User: What chemical problem does this site on the Knr4/Smi1-like domain-containing protein from Paenibacillus pose?

Advisor: It mixes aromatic and aliphatic side chains with acidic and basic ones, so a binder must cover greasy surface without leaving nearby charges unsatisfied. Every structure and binding outcome here is computed, not measured.

User: The target sequence is: MYIVSLRLVPVPSGLFRQVEQDMQVAFPDGYSRFLQQYGEGTYRGWFDIHSPDPDVLPPFAEYDLWEHEETSPITREQLRQCVAIGTTIDGDFLAVHPQVAGIVWLPRHSETIRVIPSKSASYTDTLDRIYQETFGDAESAVPAYFEPWNETKKHAFFLFTPENGSSLTLRELGTRCRGFFQPDLLIDNEHTGKIFIRELGGYIRLNYAYGREVAVFYEEEAAELFGEIAHLLQNNHCRPAPL

The starting 65-residue minibinder is: MRRYFLDADEYPKEIKKKALADALFFLYRSRRRRGRKSAVARIEDAIVRVYREDGKLVLEEIEPE

This is the structural model for those sequences.
Amino acid sequence: MYIVSLRLVPVPSGLFRQVEQDMQVAFPDGYSRFLQQYGEGTYRGWFDIHSPDPDVLPPFAEYDLWEHEETSPITREQLRQCVAIGTTIDGDFLAVHPQVAGIVWLPRHSETIRVIPSKSASYTDTLDRIYQETFGDAESAVPAYFEPWNETKKHAFFLFTPENGSSLTLRELGTRCRGFFQPDLLIDNEHTGKIFIRELGGYIRLNYAYGREVAVFYEEEAAELFGEIAHLLQNNHCRPAPL
Amino acid sequence: MRRYFLDADEYPKEIKKKALADALFFLYRSRRRRGRKSAVARIEDAIVRVYREDGKLVLEEIEPE
């Protein structure tokens, strides 16, 4: 697992014991250990791994998002008792419940609640299995990375607007960035390029699908390196965009 | 500018429950990830600002401009 920024915010161990006692839930194998070591953050650009939250799901029970009849693993009342342990950027919830053995999977784009086995050597092994089942083998073979949430992370957006008659593409701009700023990890496909740089504590993200957006995520301590990246981008038909 | 309250009976009934859930999710994620008290999201045909006011969830439509 590549750690995007070393500015980690570990979750205190006492929080997990209190929630386990108050809600009578068991967490997935390695979940609390992960949070105590790395803190909250985004895994594989899809999973948001966060500390236990017993308050988020009750309001969602009011919206009739899921079926609770017949073969459902939980009732609507049990949904109100769930402790959320993460989400995906697509709006799925991962939760635990004292009467359910495993992860309660609450999908955004289906009415069907699932239970996912949670026994593993590490929490990321469980998440990697979910990722492979969701996106297939090719996507699961892409190197895993973790983006910690903290108060020192900055970001900037740029719009790539080449002039008429220019042959420069956003993909070619990405190649120039890789040549100037030695990547520590590169994730590049037909839709998106991500150039991870250790000294940046972040990455450059190029959205090839529309050919117009570049994002830069960086630690505030890397402001000088960000300035160099921004200069290169602005010399190559990029202009700063509003946040 | 129109305002809607997800936690109150006074919100327009024509807004689909799934769209309201999306607004709540965007606010939740914005708060968890960035520590922010509001989020801007596209809900159906509108751009809205989502936030809490006096414990109630508010959707405030933003005019394009």
């Amino acid at each position: 697992m590549y750690i995007v920024s070393l500015r980690l915010v570990p979750v205190p161990s006492g929080l997990f014991r209190q929630v386990e006692q108050d809600m009578q839930v068991a967490f997935p194998d390695g979940y609390s250990r992960f949070l105590q070591q790395y803190g909250e953050g985004t895994y594989r650009g899809w999973f948001d791994i966060h500390s236990p939250d017993p308050d988020v799901l009750p309001p969602f029970a009011e919206y009739d998002l899921w079926e609770h009849e017949e073969t459902s693993p939980i009732t609507r009342e049990q949904l109100r008792q769930c402790v959320a342990i993460g989400t995906t950027i697509d709006g799925d919830f991962l939760a635990v419940h004292p009467q359910v053995a495993g992860i309660v999977w609450l999908p955004r784009h289906s009415e069907t609640i699932r239970v996912i086995p949670s026994k593993s050597a590490s929490y990321t092994d469980t998440l990697d299995r979910i990722y492979q089942e969701t996106f297939g083998d090719a996507e699961s073979a892409v190197p895993a990375y973790f983006e910690p949430w903290n108060e020192t992370k900055k970001h900037a957006f740029f719009l790539f607007t080449p002039e008429n008659g220019s042959s420069l593409t956003l993909r070619e701009l990405g190649t120039r960035c890789r040549g100037f700023f030695q990547p520590d990890l590169l994730i590049d496909n037909e839709h998106t390029g991500k150039i991870f740089i250790r000294e940046l504590g972040g990455y450059i993200r190029l959205n090839y699908a529309y050919g117009r957006e570049v994002a830069v995520f960086y630690e505030e301590e890397a402001a000088e390196l960000f300035g160099e990246i921004a200069h290169l981008l602005q010399n190559n038909h990029c202009r700063p965009a509003p946040l | 500018m129109r305002r809607y309250f997800l936690d109150a009976d006074e919100y327009p009934k024509e807004i689909k429950k799934k769209a309201l859930a999306d607004a709540l999710f965007f606010l939740y994620r914005s708060r968890r990830r960035r520590g922010r008290k509001s989020a801007v999201a596209r809900i159906e045909d509108a751009i809205v600002r989502v936030y809490r006011e006096d414990g109630k969830l508010v959707l405030e439509e933003i005019e394009p401009e």

How do they meet?

Advisor: Through the binder's first helix. Its Ala21, Leu24 and Phe25 lie against the target's Phe60, while its Asp22, Arg29 and Arg32 pair with opposite charges. Each trial is compared with the reference, the best design so far.

User: Does Y28H+R29Q+R34P strengthen binding?

Advisor: No, predicted binding gets far weaker, with no reliable pose. In the reference, the binder's Tyr28 hydrogen-bonds to the target's His50 and Asp53, and its Arg29 pairs with the target's Asp48. Histidine has less reach than tyrosine, and proline at 34 may disrupt the helix, but the effects cannot be separated.

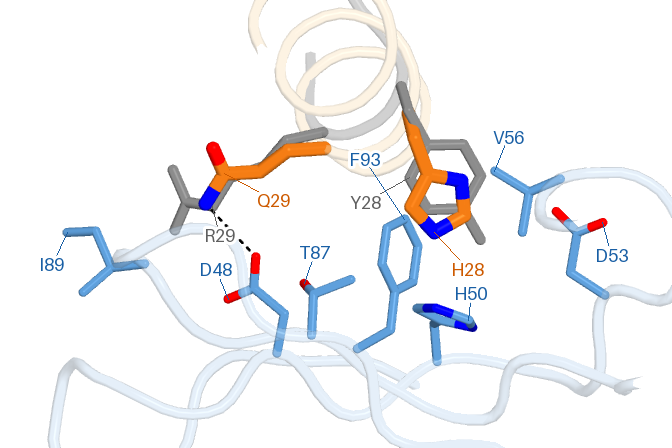
Y28H and R29Q near the target's Asp48, His50 and Asp53, with old side chains gray, new ones orange and target residues blue. Here and below, any dashes link polar atoms that lie close in one sampled model; the description keeps to bonds found in a majority of the models.

User: In the model, does R36V tighten or loosen the complex?

Advisor: It loosens the modelled complex, and the placement becomes uncertain. The binder's Arg36 sits in a loop and only grazes the target's His155, so the contacts do not explain the loss.

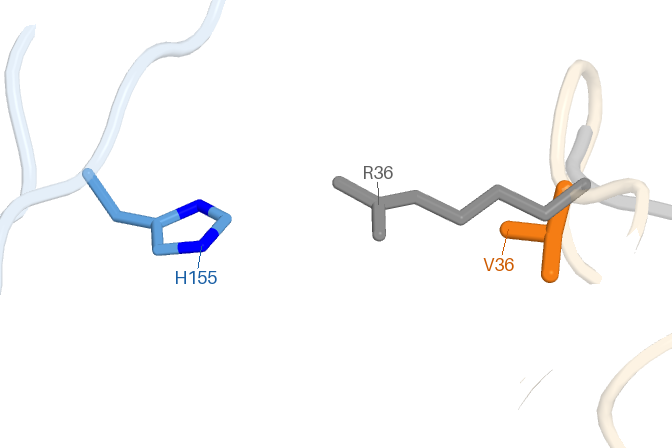
R36V laid onto the earlier design's pose, beside the target's His155.

User: What's the binding outcome of R29K+R34S+Y51E?

Advisor: A predicted reduction, without a dependable pose. Lysine keeps the charge facing the target's Asp48 but changes its geometry. The binder's Arg34 hardly reaches the target, and its Tyr51, on a strand, has no steady contact, so an effect on the binder's own fold is possible.

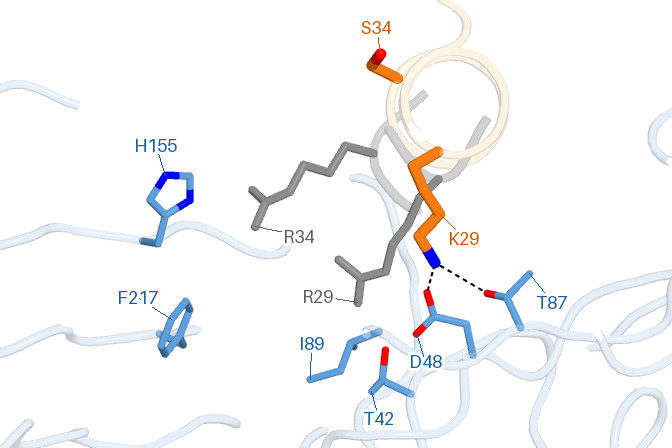
R29K and R34S with the target's Asp48, Ile89 and His155.

User: What does R29Q alone do to the strength of the complex?

Advisor: It strengthens it in the prediction and becomes the reference. Gln29 only brushes the target's Asp48 and Ile89, but the binder's Arg33 takes over the Asp48 salt bridge and no longer sits near the target's like-charged Lys153. Easing the crowding of positive charge may be the benefit. This also points to Y28H or R34P as the trouble in the first trial.

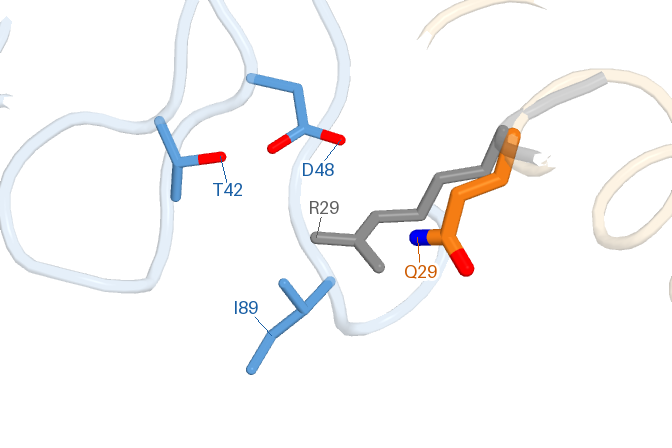
R29Q beside the target's Thr42, Asp48 and Ile89.

User: True or false: K18E+L24M+R33E would boost affinity.

Advisor: False; predicted affinity drops sharply, and no pose is trustworthy. R33E puts an acid where the binder paired with the target's Asp48, a likely source of repulsion. The other edits alter residues touching the target's Arg108 and Phe60 and may contribute.

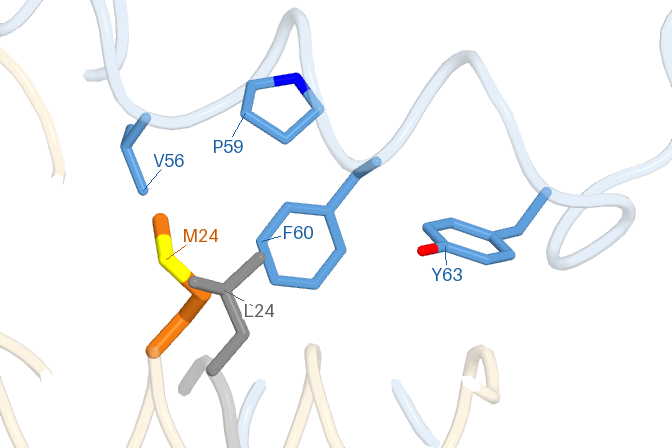
L24M among the target's Val56, Pro59, Phe60 and Tyr63.

User: Does L20F+F25L+R33Q strengthen binding?

Advisor: No, computed binding is much weaker, with no settled placement. The binder's Phe25 covers the target's Phe60, Thr87, Gly91 and Phe93, and leucine probably fills that space less well. Glutamine also cannot keep the salt bridge to the target's Asp48, and position 20 gains bulk beside the target's Tyr63.

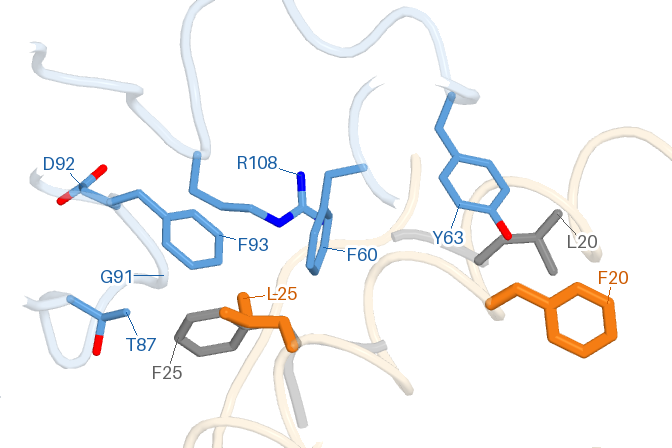
F25L and L20F near the target's Phe60, Tyr63 and Phe93.

User: Does F25Q+Q29L+R32D tighten or loosen the modelled complex?

Advisor: It loosens it greatly, leaving the predicted pose in doubt. Glutamine at 25 brings a polar group to a greasy patch, and Asp32 replaces the arginine that paired with the target's Glu40 and Asp53. Either could be costly, and leucine's effect at the lightly engaged position 29 is unknown.

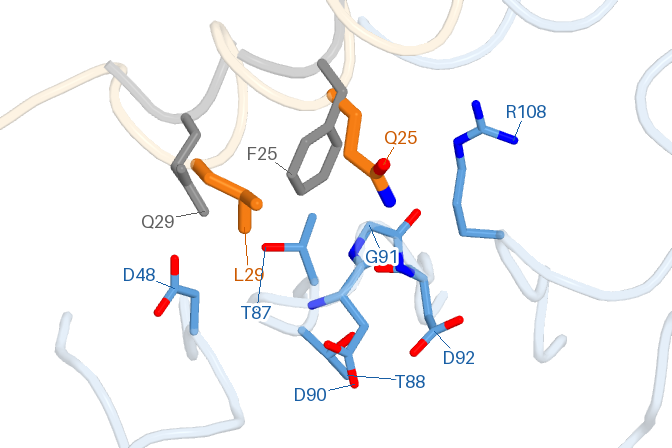
F25Q and Q29L laid onto the earlier design's pose, near the target's Asp48, Thr87 and Gly91.

User: What's the outcome of F25M+Y28F+Q29R?

Advisor: A large predicted reduction, with no convincing pose. The binder loses the ring at 25 and the hydroxyl at 28, which suits the target's polar His50 and Asp53. Q29R also undoes the earlier gain. Keeping side chains hydrophobic may not suffice where shape and hydrogen bonding matter.

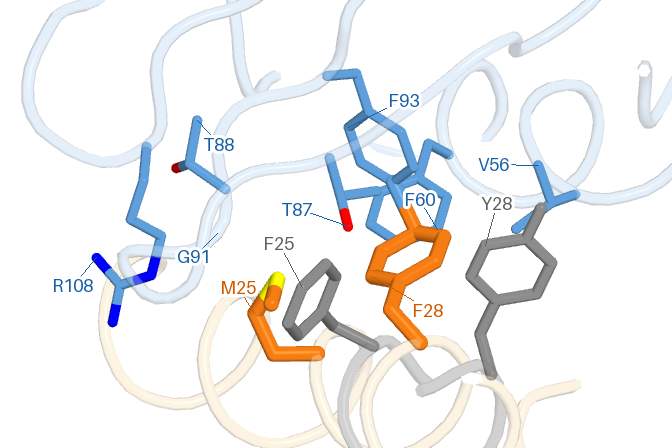
Y28F and F25M with the target's Val56, Phe60, Thr87 and Phe93.

User: What does K18Q+A21V+R33K do to the complex?

Advisor: It weakens it greatly in the prediction. Gln18 still hydrogen-bonds to the target's Arg108, and Lys33 keeps the bridge to its Asp48. However, Val21 touches the target's Leu65 and Arg108 instead of Phe60 and Leu65, and the binder's Tyr28 loses its hydrogen bond to the target's Asp53. Valine's branching near the backbone may shift the helix, though no trial isolates it.

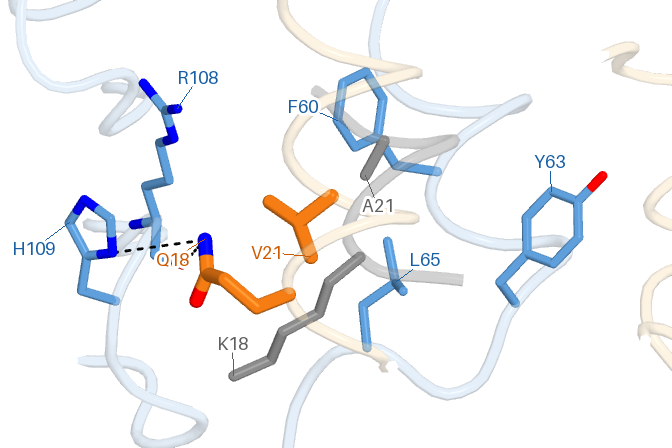
A21V and K18Q near the target's Phe60, Leu65 and Arg108.

User: True or false: A8P+A21Y+R52Y would boost affinity.

Advisor: True, predicted affinity goes up, and this becomes the reference. Where alanine touched the target's Phe60 and Leu65, Tyr21 reaches its Phe60, Trp66, Phe93 and Arg108 and hydrogen-bonds to its Gly91 backbone. The binder's Pro8 brings a loop against the target's Glu62 and Tyr63, while Tyr52 just skims the target's Pro59. Broader coverage plausibly explains the joint gain.

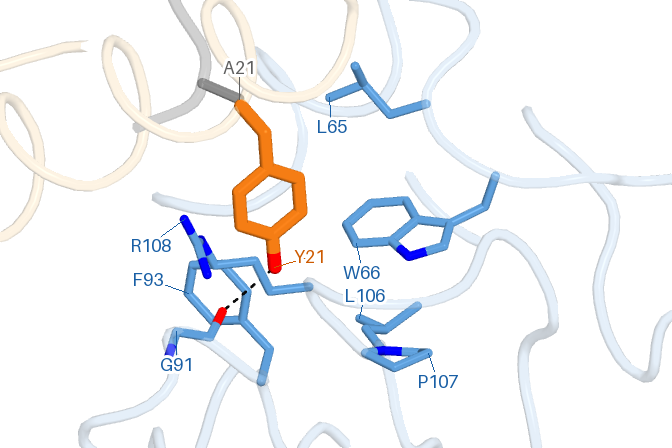
A21Y with the target's Trp66, Gly91, Phe93 and Arg108.

User: Does K18E alone strengthen binding?

Advisor: No, predicted binding stays about the same, so the reference stands. The binder's Lys18 sits near the target's like-charged Arg108. Glutamate removes that repulsion and rests against the arginine, but forms no salt bridge, which may be why little changes.

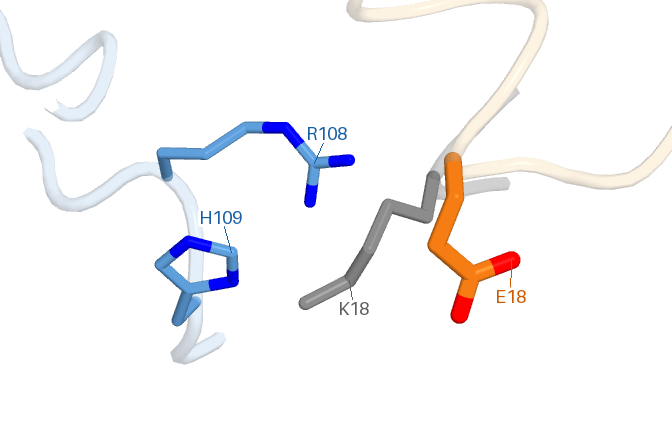
K18E beside the target's Arg108 and His109.

User: Does Y21R+D22H+F25L tighten or loosen the complex?

Advisor: It loosens the modelled complex severely, and no pose is reliable. The binder gives up the rings at 21 and 25, along with Asp22's salt bridge to the target's Arg108. Any of these changes could be responsible.

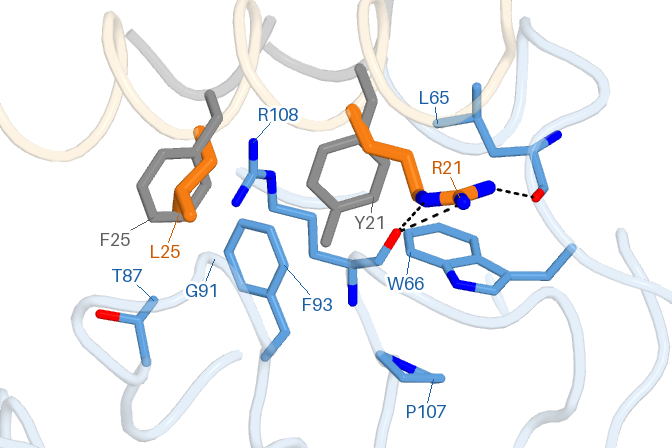
Y21R and F25L near the target's Trp66, Phe93 and Arg108.

User: What's the outcome of F5V+K18E+Y21R?

Advisor: A predicted improvement, giving a new reference. Like tyrosine, Arg21 lies along the target's Phe60, Trp66 and Arg108, but it hydrogen-bonds to the backbones of Leu65 and Arg108 instead of Gly91. The binder's Glu18 now hydrogen-bonds to the target's His109, while Val5 makes no steady contact. The credit cannot be divided, but arginine is evidently tolerated at 21, which casts suspicion on D22H or F25L in the previous trial.

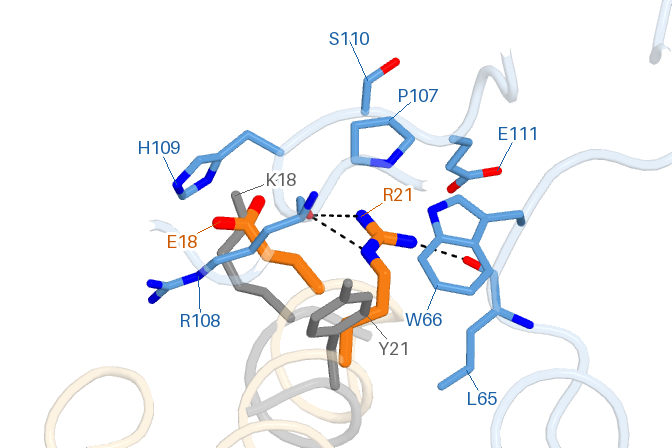
Y21R and K18E with the target's Leu65, Trp66, Arg108 and His109.

User: What does L20I do to the complex?

Advisor: It weakens it in the prediction. Ile20 keeps leucine's contact with the target's Leu65 and adds its Tyr63, while the binder's Glu18 fits less closely against the target's His109. The contacts give no clear explanation, though isoleucine generally suits a helix less well.

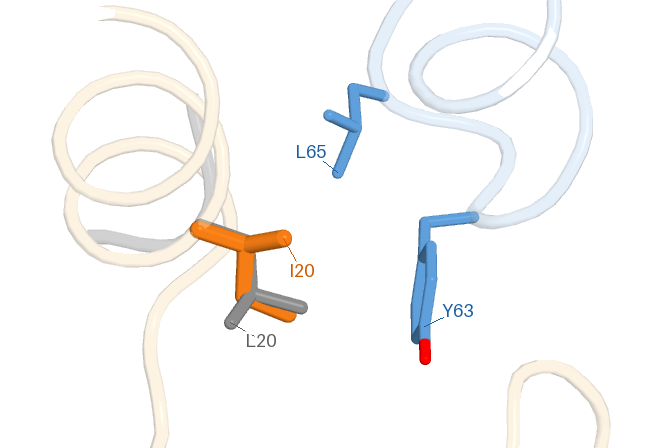
L20I beside the target's Tyr63 and Leu65.

User: True or false: E18D+L24D+R31Y would boost affinity.

Advisor: False; predicted affinity falls steeply, with no credible pose. Asp24 puts a charge where leucine covered the target's Pro59 and Phe60, probably at a high cost in lost hydration. Tyr31 cannot keep the salt bridge to the target's Asp53, and the shorter Asp18 may miss its His109.

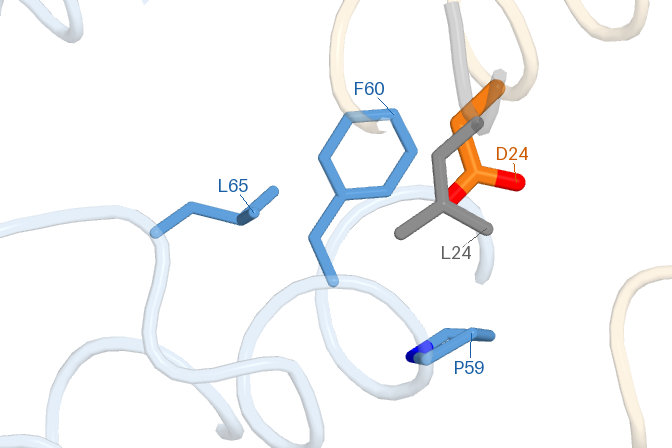
L24D against the target's Pro59, Phe60 and Leu65.

User: Which design is best overall?

Advisor: The one from the F5V+K18E+Y21R trial, with a confidently modelled interface and far better predicted binding than the start. Altogether it carries F5V+A8P+K18E+A21R+R29Q+R52Y.

Its sequence is: MRRYVLDPDEYPKEIKKEALRDALFFLYQSRRRRGRKSAVARIEDAIVRVYYEDGKLVLEEIEPE

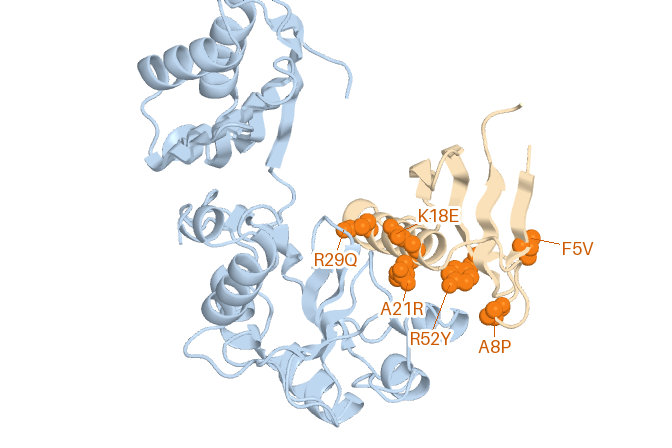
The final complex, with the target pale blue, the binder pale orange and side chains that differ from the start as orange spheres.

User: What does this target want from a binder?

Advisor: The predictions favor a helix with a hydrophobic middle: Leu20 against the target's Leu65, Leu24 against its Pro59 and Phe60, and Phe25 and Tyr28 over its Phe93, with Tyr28 also hydrogen-bonding to its His50. Position 21 suits a large side chain that can hydrogen-bond to the target's backbone, such as arginine or tyrosine. Outside the helix, the binder's Leu6, Pro8, Tyr11 and Leu57 gather around the target's Tyr63.

They also favor matched charges: the binder's Asp22 facing Arg108, and its Arg31, Arg32 and Arg33 facing Asp53, Glu40 and Asp48, with neutral glutamine at 29. They disfavor isoleucine at 20 and valine at 36. On weaker evidence from combined edits, they also disfavor acids at 24, 32 or 33, proline at 34, and replacing Phe25 or Tyr28.